Scientist: The target is a transposase family protein from Escherichia coli, possibly just one domain of it.

Its sequence is: MELKKLMEHISIIPDYRQAWKVEHKLSDILLLTICAVISGAEGWEDIEDLGETHLNFLKQYGDFENGIPVHDTIARVVAGAYTLL

The starting binder is a nanobody: QVQLQESGGGLVQAGGSLRLSCAASGSIDSLYLLTWYRQAPGKQREWVATMLMSIMLMYASSVEGRFTLSRDNAKNTVYLQMNSLKPEDTAVYYCNLLYRGGGYWGQGTQVTVSS

Modelled complex:
């Protein structure tokens, strides 16, 4: 998997939320989610846990200065993005 | 509550094709992140392909060009079309759905590719 190509694809997805209110961009949350799923995450809590475990790796490709979002935030943001796509 | 059922597995000769189905039942509006994994005996579960919502399809390099994801929203079903099958594709194939209410797994379907 080429993460740079992945980021190119997910970066074109518009973020439906108001930019001033978010700690993590949609593209960063999707990066986290996809990387976790490829690594075998079985649910939203696993995605959070894998993000925490691999935070330094994720920082190379996305903005995680504020750490990893909690799993409920991940689930809500992904669910919200569905209605735009 | 969501339930997933895989189907479409079986025995096929190398070079053949199969189409797997992952059907979701229960009250869901749509499928937003559905992933196929596979596990051969004695090996770790391996990522195969992911459908992200309606527009992004991702494949493991070992299957890219041979496997194709598609879906039927009316049936809440995602398909994995597997072409040019190889003995190395022999495994139990599982689908996983990430939906707002959590992650859900099917029971798996056996795919056996003979040489």
């Amino acid at each position: 998997m080429e993460l740079k190509k992945l980021m190119e694809h997910i970066s074109i997805i518009p973020d439906y939320r108001q930019a001033w209110k978010v700690e993590h961009k949609l593209s960063d949350i999707l990066l986290l989610t996809i990387c976790a799923v490829i690594s075998g995450a079985e649910g939203w809590e696993d995605i959070e846990d894998l993000g925490e475990t691999h935070l330094n790796f994720l920082k190379q490709y996305g903005d995680f200065e504020n750490g990893i979002p909690v799993h409920d935030t991940i689930a809500r943001v992904v669910a919200g993005a569905y209605t735009l796509l | 509550q969501v339930q997933l059922q895989e189907s479409g597995g079986g025995l096929v000769q190398a070079g053949g094709s199969l189409r797997l189905s992952c059907a979701a039942s229960g009250s869901i509006d749509s499928l937003y992140l559905l992933t196929w994994y596979r596990q051969a005996p004695g090996k770790q579960r391996e990522w195969v392909a992911t459908m992200l919502m309606s527009i992004m399809l991702m494949y493991a390099s070992s299957v890219e060009g041979r496997f194709t994801l598609s879906r039927d929203n009316a049936k809440n079903t995602v398909y994995l079309q597997m072409n040019s099958l190889k003995p190395e594709d022999t495994a139990v194939y599982y689908c996983n759905l990430l939906y707002r209410g959590g992650g859900y797994w099917g029971q798996g379907t056996q795919v056996t590719v003979s040489s």

What is the site like?

Colleague: It is largely helical and hydrophobic, with a loop around target E42 beside W44. Numbering is sequential along each chain, rather than by an antibody scheme. All structures and outcomes here are computed predictions, and real binding may differ.

Scientist: Is the binder mutation Y99→V expected to increase affinity?

Colleague: Yes, an increase is expected. Either residue at this CDR3 position hydrogen-bonds to target W44 through its backbone, so the ring seems dispensable. Binder W105 also gains a hydrogen bond to target E42, suggesting an indirect benefit. This becomes the template, the design on which further mutations are made.

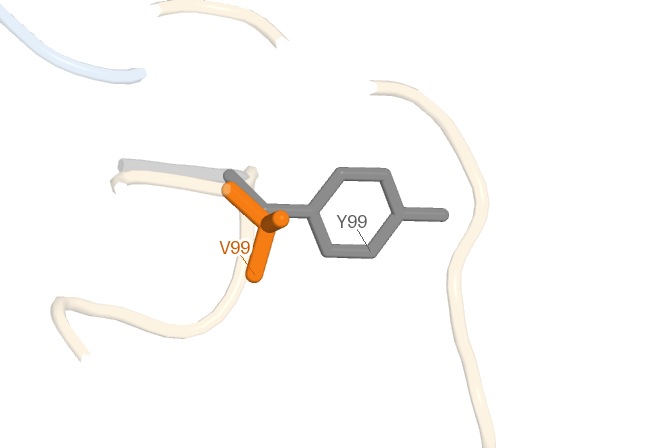
Y99→V has no target residue near enough to draw; close-ups show old side chains in gray, new ones in orange and target residues in blue. These views use one predicted model apiece and draw its polar contacts as dashes; a bond that most other predictions lack is treated as absent in the text.

Scientist: Does predicted binding get worse or better with L52→G?

Colleague: Worse, most likely. This CDR2 leucine only grazes target L30 and I34, and glycine keeps no stable contact, although binder M56 picks up I34. Leucine may also help hold the loop's shape. The template stays.

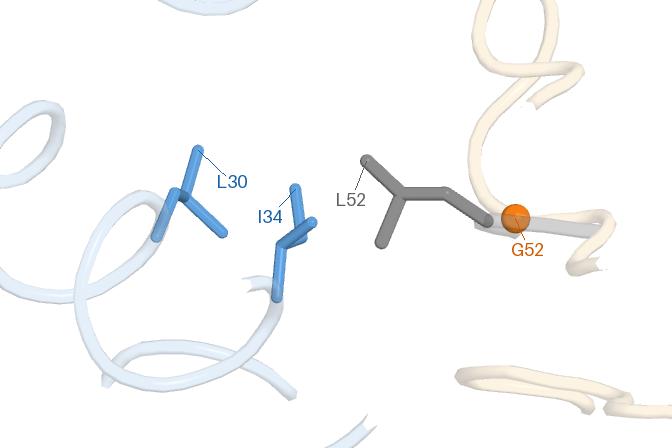
L52→G beside target L30 and I34.

Scientist: Is the L98→F variant worse at binding than the template?

Colleague: Yes, it is predicted to be much worse. This CDR3 leucine rests against target G43 and W44, whereas the variant cannot be placed reliably on the target. A rigid ring probably needs more room than the site offers.

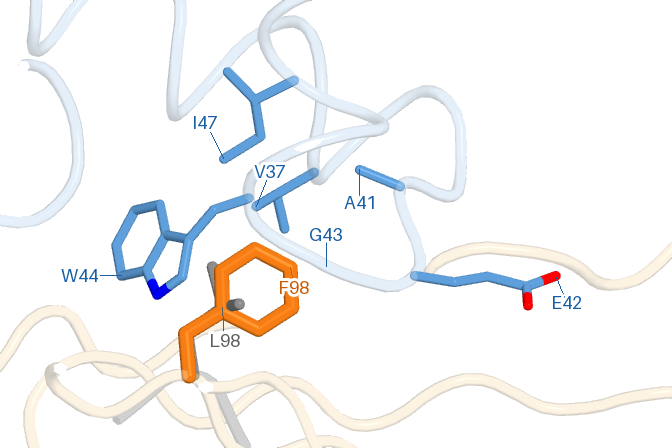
L98→F with target V37, A41, E42, G43, W44 and I47.

Scientist: Tell me what V99→W does to affinity.

Colleague: It is predicted to lower it. The backbone bond to target W44 survives, and binder M58 gains contact with target L6, so the contacts don't explain the drop. Since valine also beats tyrosine, a small branched residue may suit this loop.

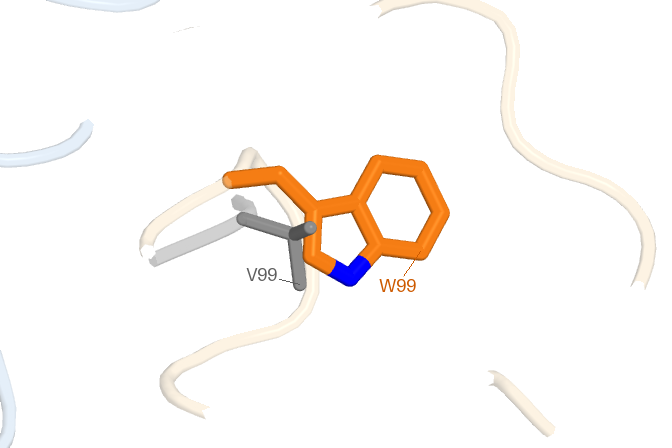
V99→W, with no target residue close enough to show.

Scientist: Should we expect G102→K to increase affinity?

Colleague: No; a large decrease is expected. This CDR3 glycine just brushes target W44, and lysine leaves no dependable binding arrangement. There may be no space for a long, charged side chain.

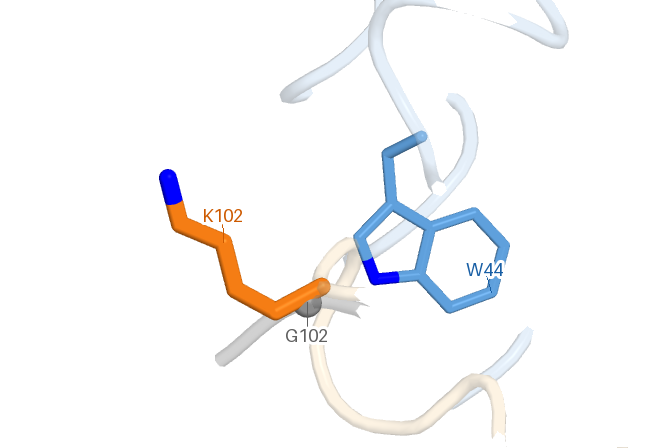
G102→K overlaid on the template's pose, near target W44.

Scientist: And is binding worse or better with G102→S?

Colleague: Much worse, in the prediction. Again, light contact with target W44 gives way to an uncertain placement. Serine is small, so the loop may need glycine's unusual backbone angles or its lack of a side chain.

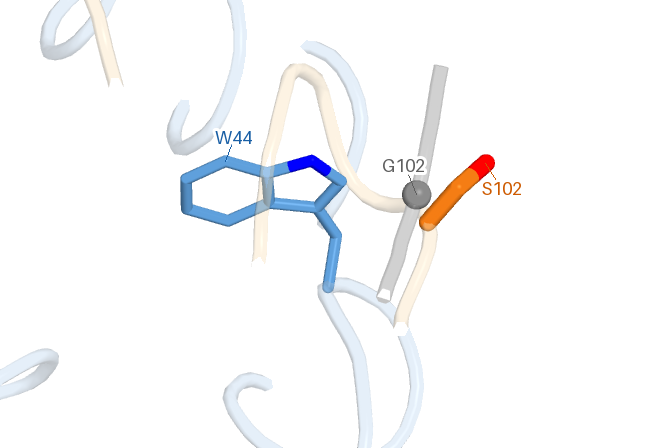
G102→S overlaid on the template's pose, near target W44.

Scientist: Is L33→W/R100→E worse at binding than the template?

Colleague: Yes, it is modelled as worse. In CDR1, tryptophan keeps leucine's contact with target T33 and adds L30, I34 and V78. In CDR3, arginine skims target W44 and A75, while glutamate lies against R76 and A79. Binder W105 loses its hydrogen bond to target E42. Broader contact evidently isn't enough, though neither mutation can be blamed alone.

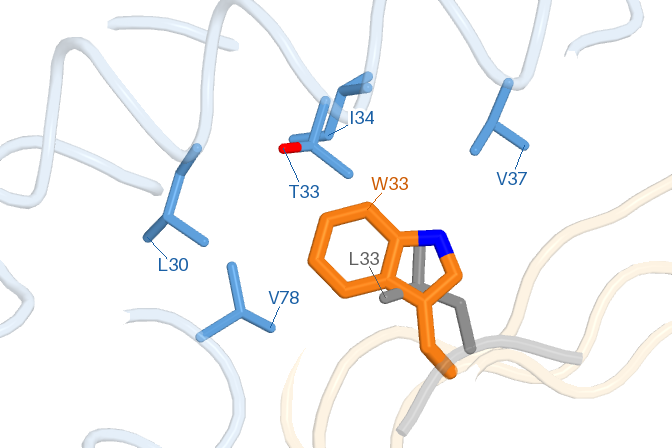
L33→W among target L30, T33, I34, V37 and V78.

Scientist: What does M53→F do to affinity?

Colleague: It raises predicted affinity. This CDR2 methionine contacts target A81 and Y82; phenylalanine also reaches L30, V78 and L85. The ring appears to fill a hydrophobic hollow between helices, outweighing binder I55's lost contact with target L85. F53 joins the template.

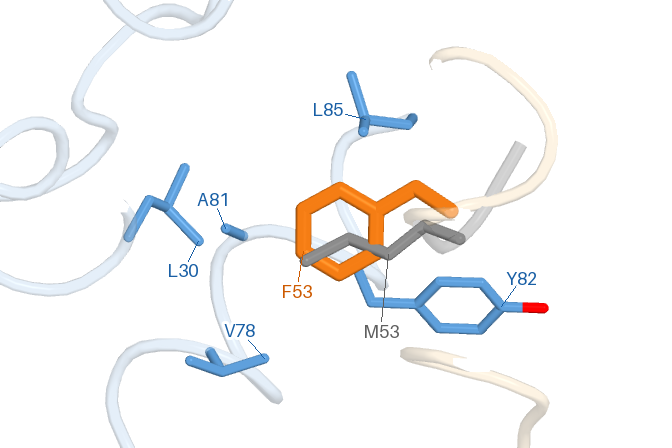
M53→F among target L30, V78, A81, Y82 and L85.

Scientist: Is M56→L expected to increase affinity?

Colleague: No; little change is expected. This CDR2 methionine lies against target H9 and I10, while leucine keeps only H9. Either hydrophobic residue seems adequate, and the template retains methionine.

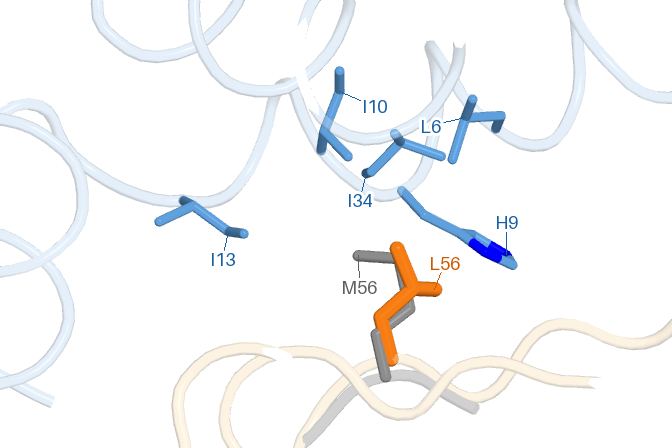
M56→L near target L6, H9, I10, I13 and I34.

Scientist: Does G102→M make predicted binding worse or better?

Colleague: Much worse, most likely. Methionine forms a backbone hydrogen bond to target W44, which glycine only brushes, but binder R100 loses its own backbone bond there. Binder L33 also shifts from target T33 to V37. As with lysine and serine, a side chain seems to disturb CDR3.

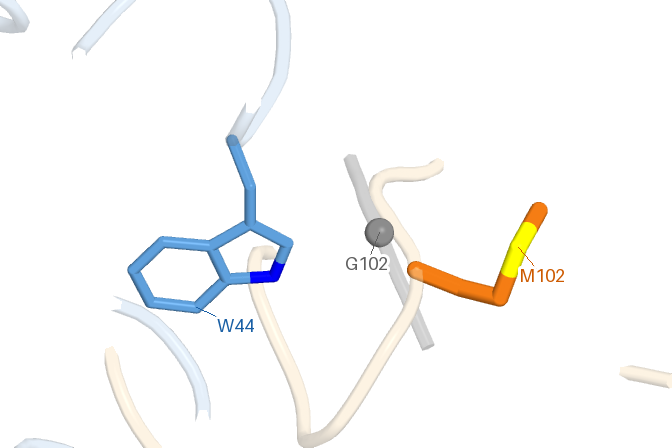
G102→M beside target W44.

Scientist: Does S30→H/V99→Y bind less well than the template?

Colleague: Yes, far less well by prediction. In CDR1, histidine keeps serine's packing with target Y82 and adds a hydrogen bond. Binder position 99 keeps its backbone bond to target W44, but binder R100 loses its own, and binder L33 trades target T33 for V37. Restoring tyrosine reverses the first round and may contribute, but histidine's effect isn't isolated.

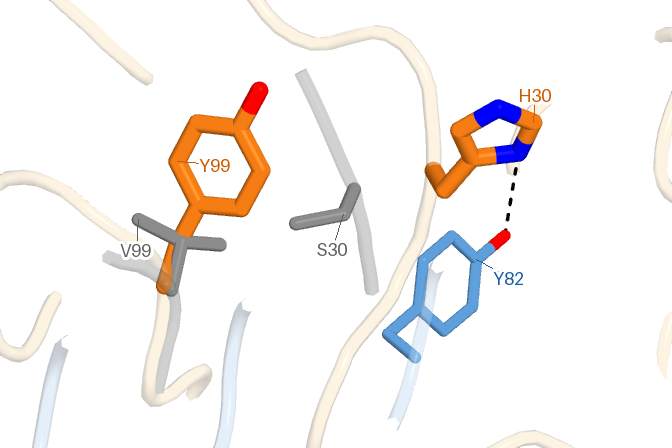
S30→H/V99→Y with target Y82.

Scientist: Tell me how L33→H/N96→Y affects affinity.

Colleague: It sharply lowers computed affinity. In the template, L33 meets target T33, and N96 in CDR3 grazes target E42; the variant finds no convincing fit. A polar histidine near hydrophobic surface, a bulky tyrosine, or both could be responsible.

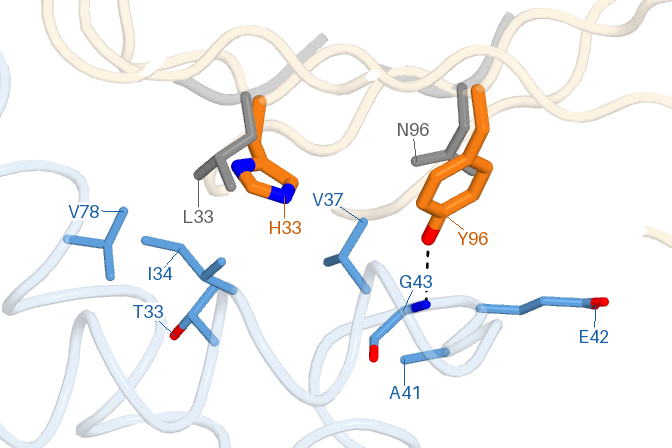
L33→H/N96→Y with target T33, I34, V37, A41, E42, G43 and V78.

Scientist: Would L33→D/F53→Y be expected to increase affinity?

Colleague: No; a large decrease is expected. The template residues contact target T33 and the hollow around target V78, but the variant's placement is unreliable. Burying a charge or a hydroxyl there may be costly; this round can't separate them.

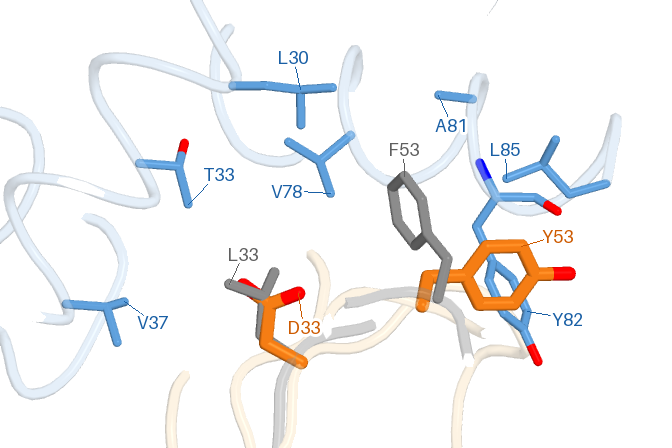
L33→D/F53→Y overlaid on the template's pose, with target L30, T33, V37, V78, A81, Y82 and L85.

Scientist: Is modelled binding worse or better with T35→L?

Colleague: Far worse, most likely. This CDR1 threonine sits against target V37, and leucine yields no trustworthy complex. The larger side chain may crowd a close fit.

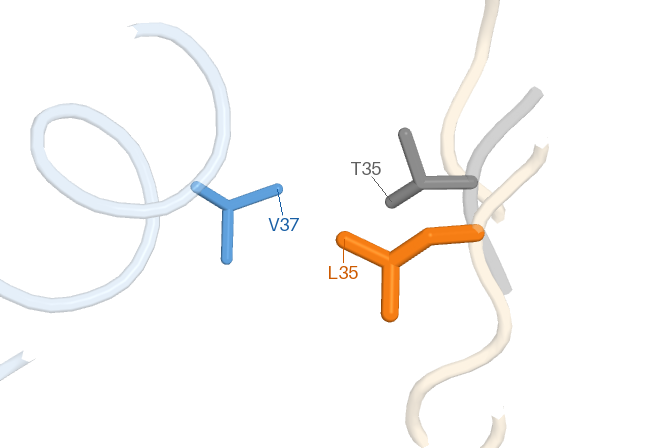
T35→L beside target V37.

Scientist: Is L31→A/N96→L worse at binding than the template?

Colleague: No, it's predicted to be better. Alanine in CDR1 gives up leucine's faint contact with target Y82. Binder L96 packs against target E42, probably along its nonpolar stem, where asparagine hardly reaches. Binder D29 gains a backbone hydrogen bond to target Y82 as binder S30 loses its packing there, and binder L33 adds target V37. The credit can't be divided, and both mutations enter the template.

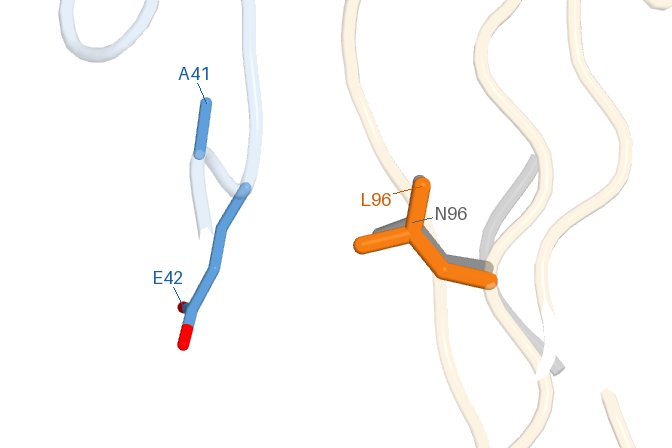
N96→L beside target A41 and E42.

Scientist: What does M56→L/G101→Y do to affinity?

Colleague: It leaves predicted affinity about unchanged. Leucine again keeps target H9 and loses I10. Tyrosine in CDR3 only skims target W44, as glycine does. Binder R100 loses its salt bridge with target D72 and its contact with A75, so these may be dispensable or compensated. Neither mutation is kept.

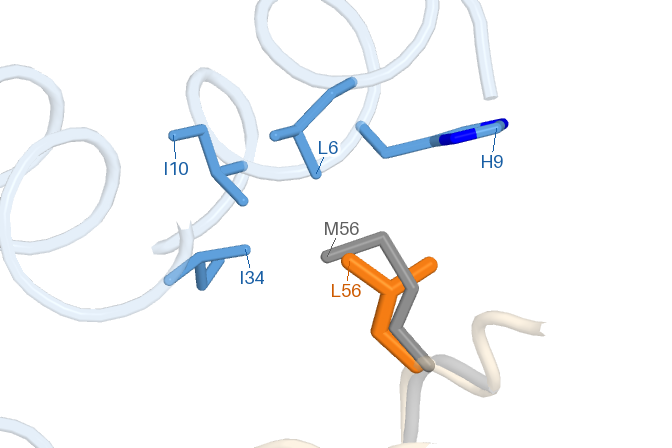
M56→L near target L6, H9, I10 and I34.

Scientist: Which design is best overall?

Colleague: The one carrying L31→A/M53→F/N96→L/Y99→V. It is predicted to bind far better than the start, with a confidently modelled interface.

Its sequence is: QVQLQESGGGLVQAGGSLRLSCAASGSIDSAYLLTWYRQAPGKQREWVATMLFSIMLMYASSVEGRFTLSRDNAKNTVYLQMNSLKPEDTAVYYCLLLVRGGGYWGQGTQVTVSS

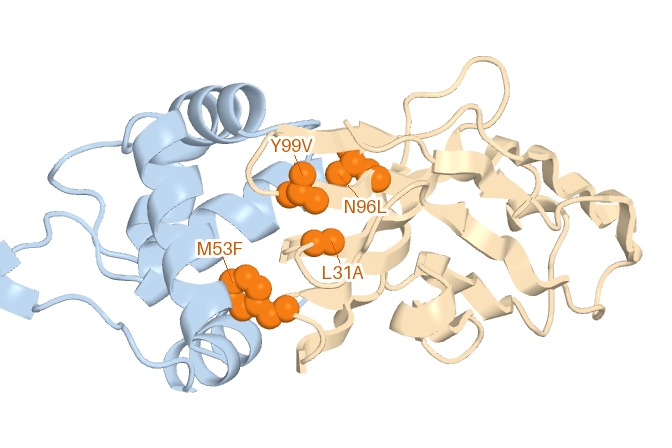
The final complex, with the target pale blue, the binder pale orange and the side chains of L31→A/M53→F/N96→L/Y99→V as orange spheres.

Scientist: So what does this target want from a binder?

Colleague: The predictions favor hydrophobic packing on its helices, with hydrogen bonds around its loop. Binder F53 fills the hollow by target L30, V78 and Y82, while binder Y32 spans target W44 to Y82. In the binder framework, Y37 and R45 bond to the target backbone, and R45 pairs with target E42, though these positions are untested. The backbones of binder V99 and R100 hold target W44.

On the binder, they favor valine over large aromatics at 99, leucine at 33, 52 and 98, and A31 together with L96. Position 56 accepts methionine or leucine. They disfavor extra bulk at 35 or 98, glycine at 52, and every replacement tried for G102. Polar substitutions at 33 and 53 also look risky, although that evidence comes only from paired mutations.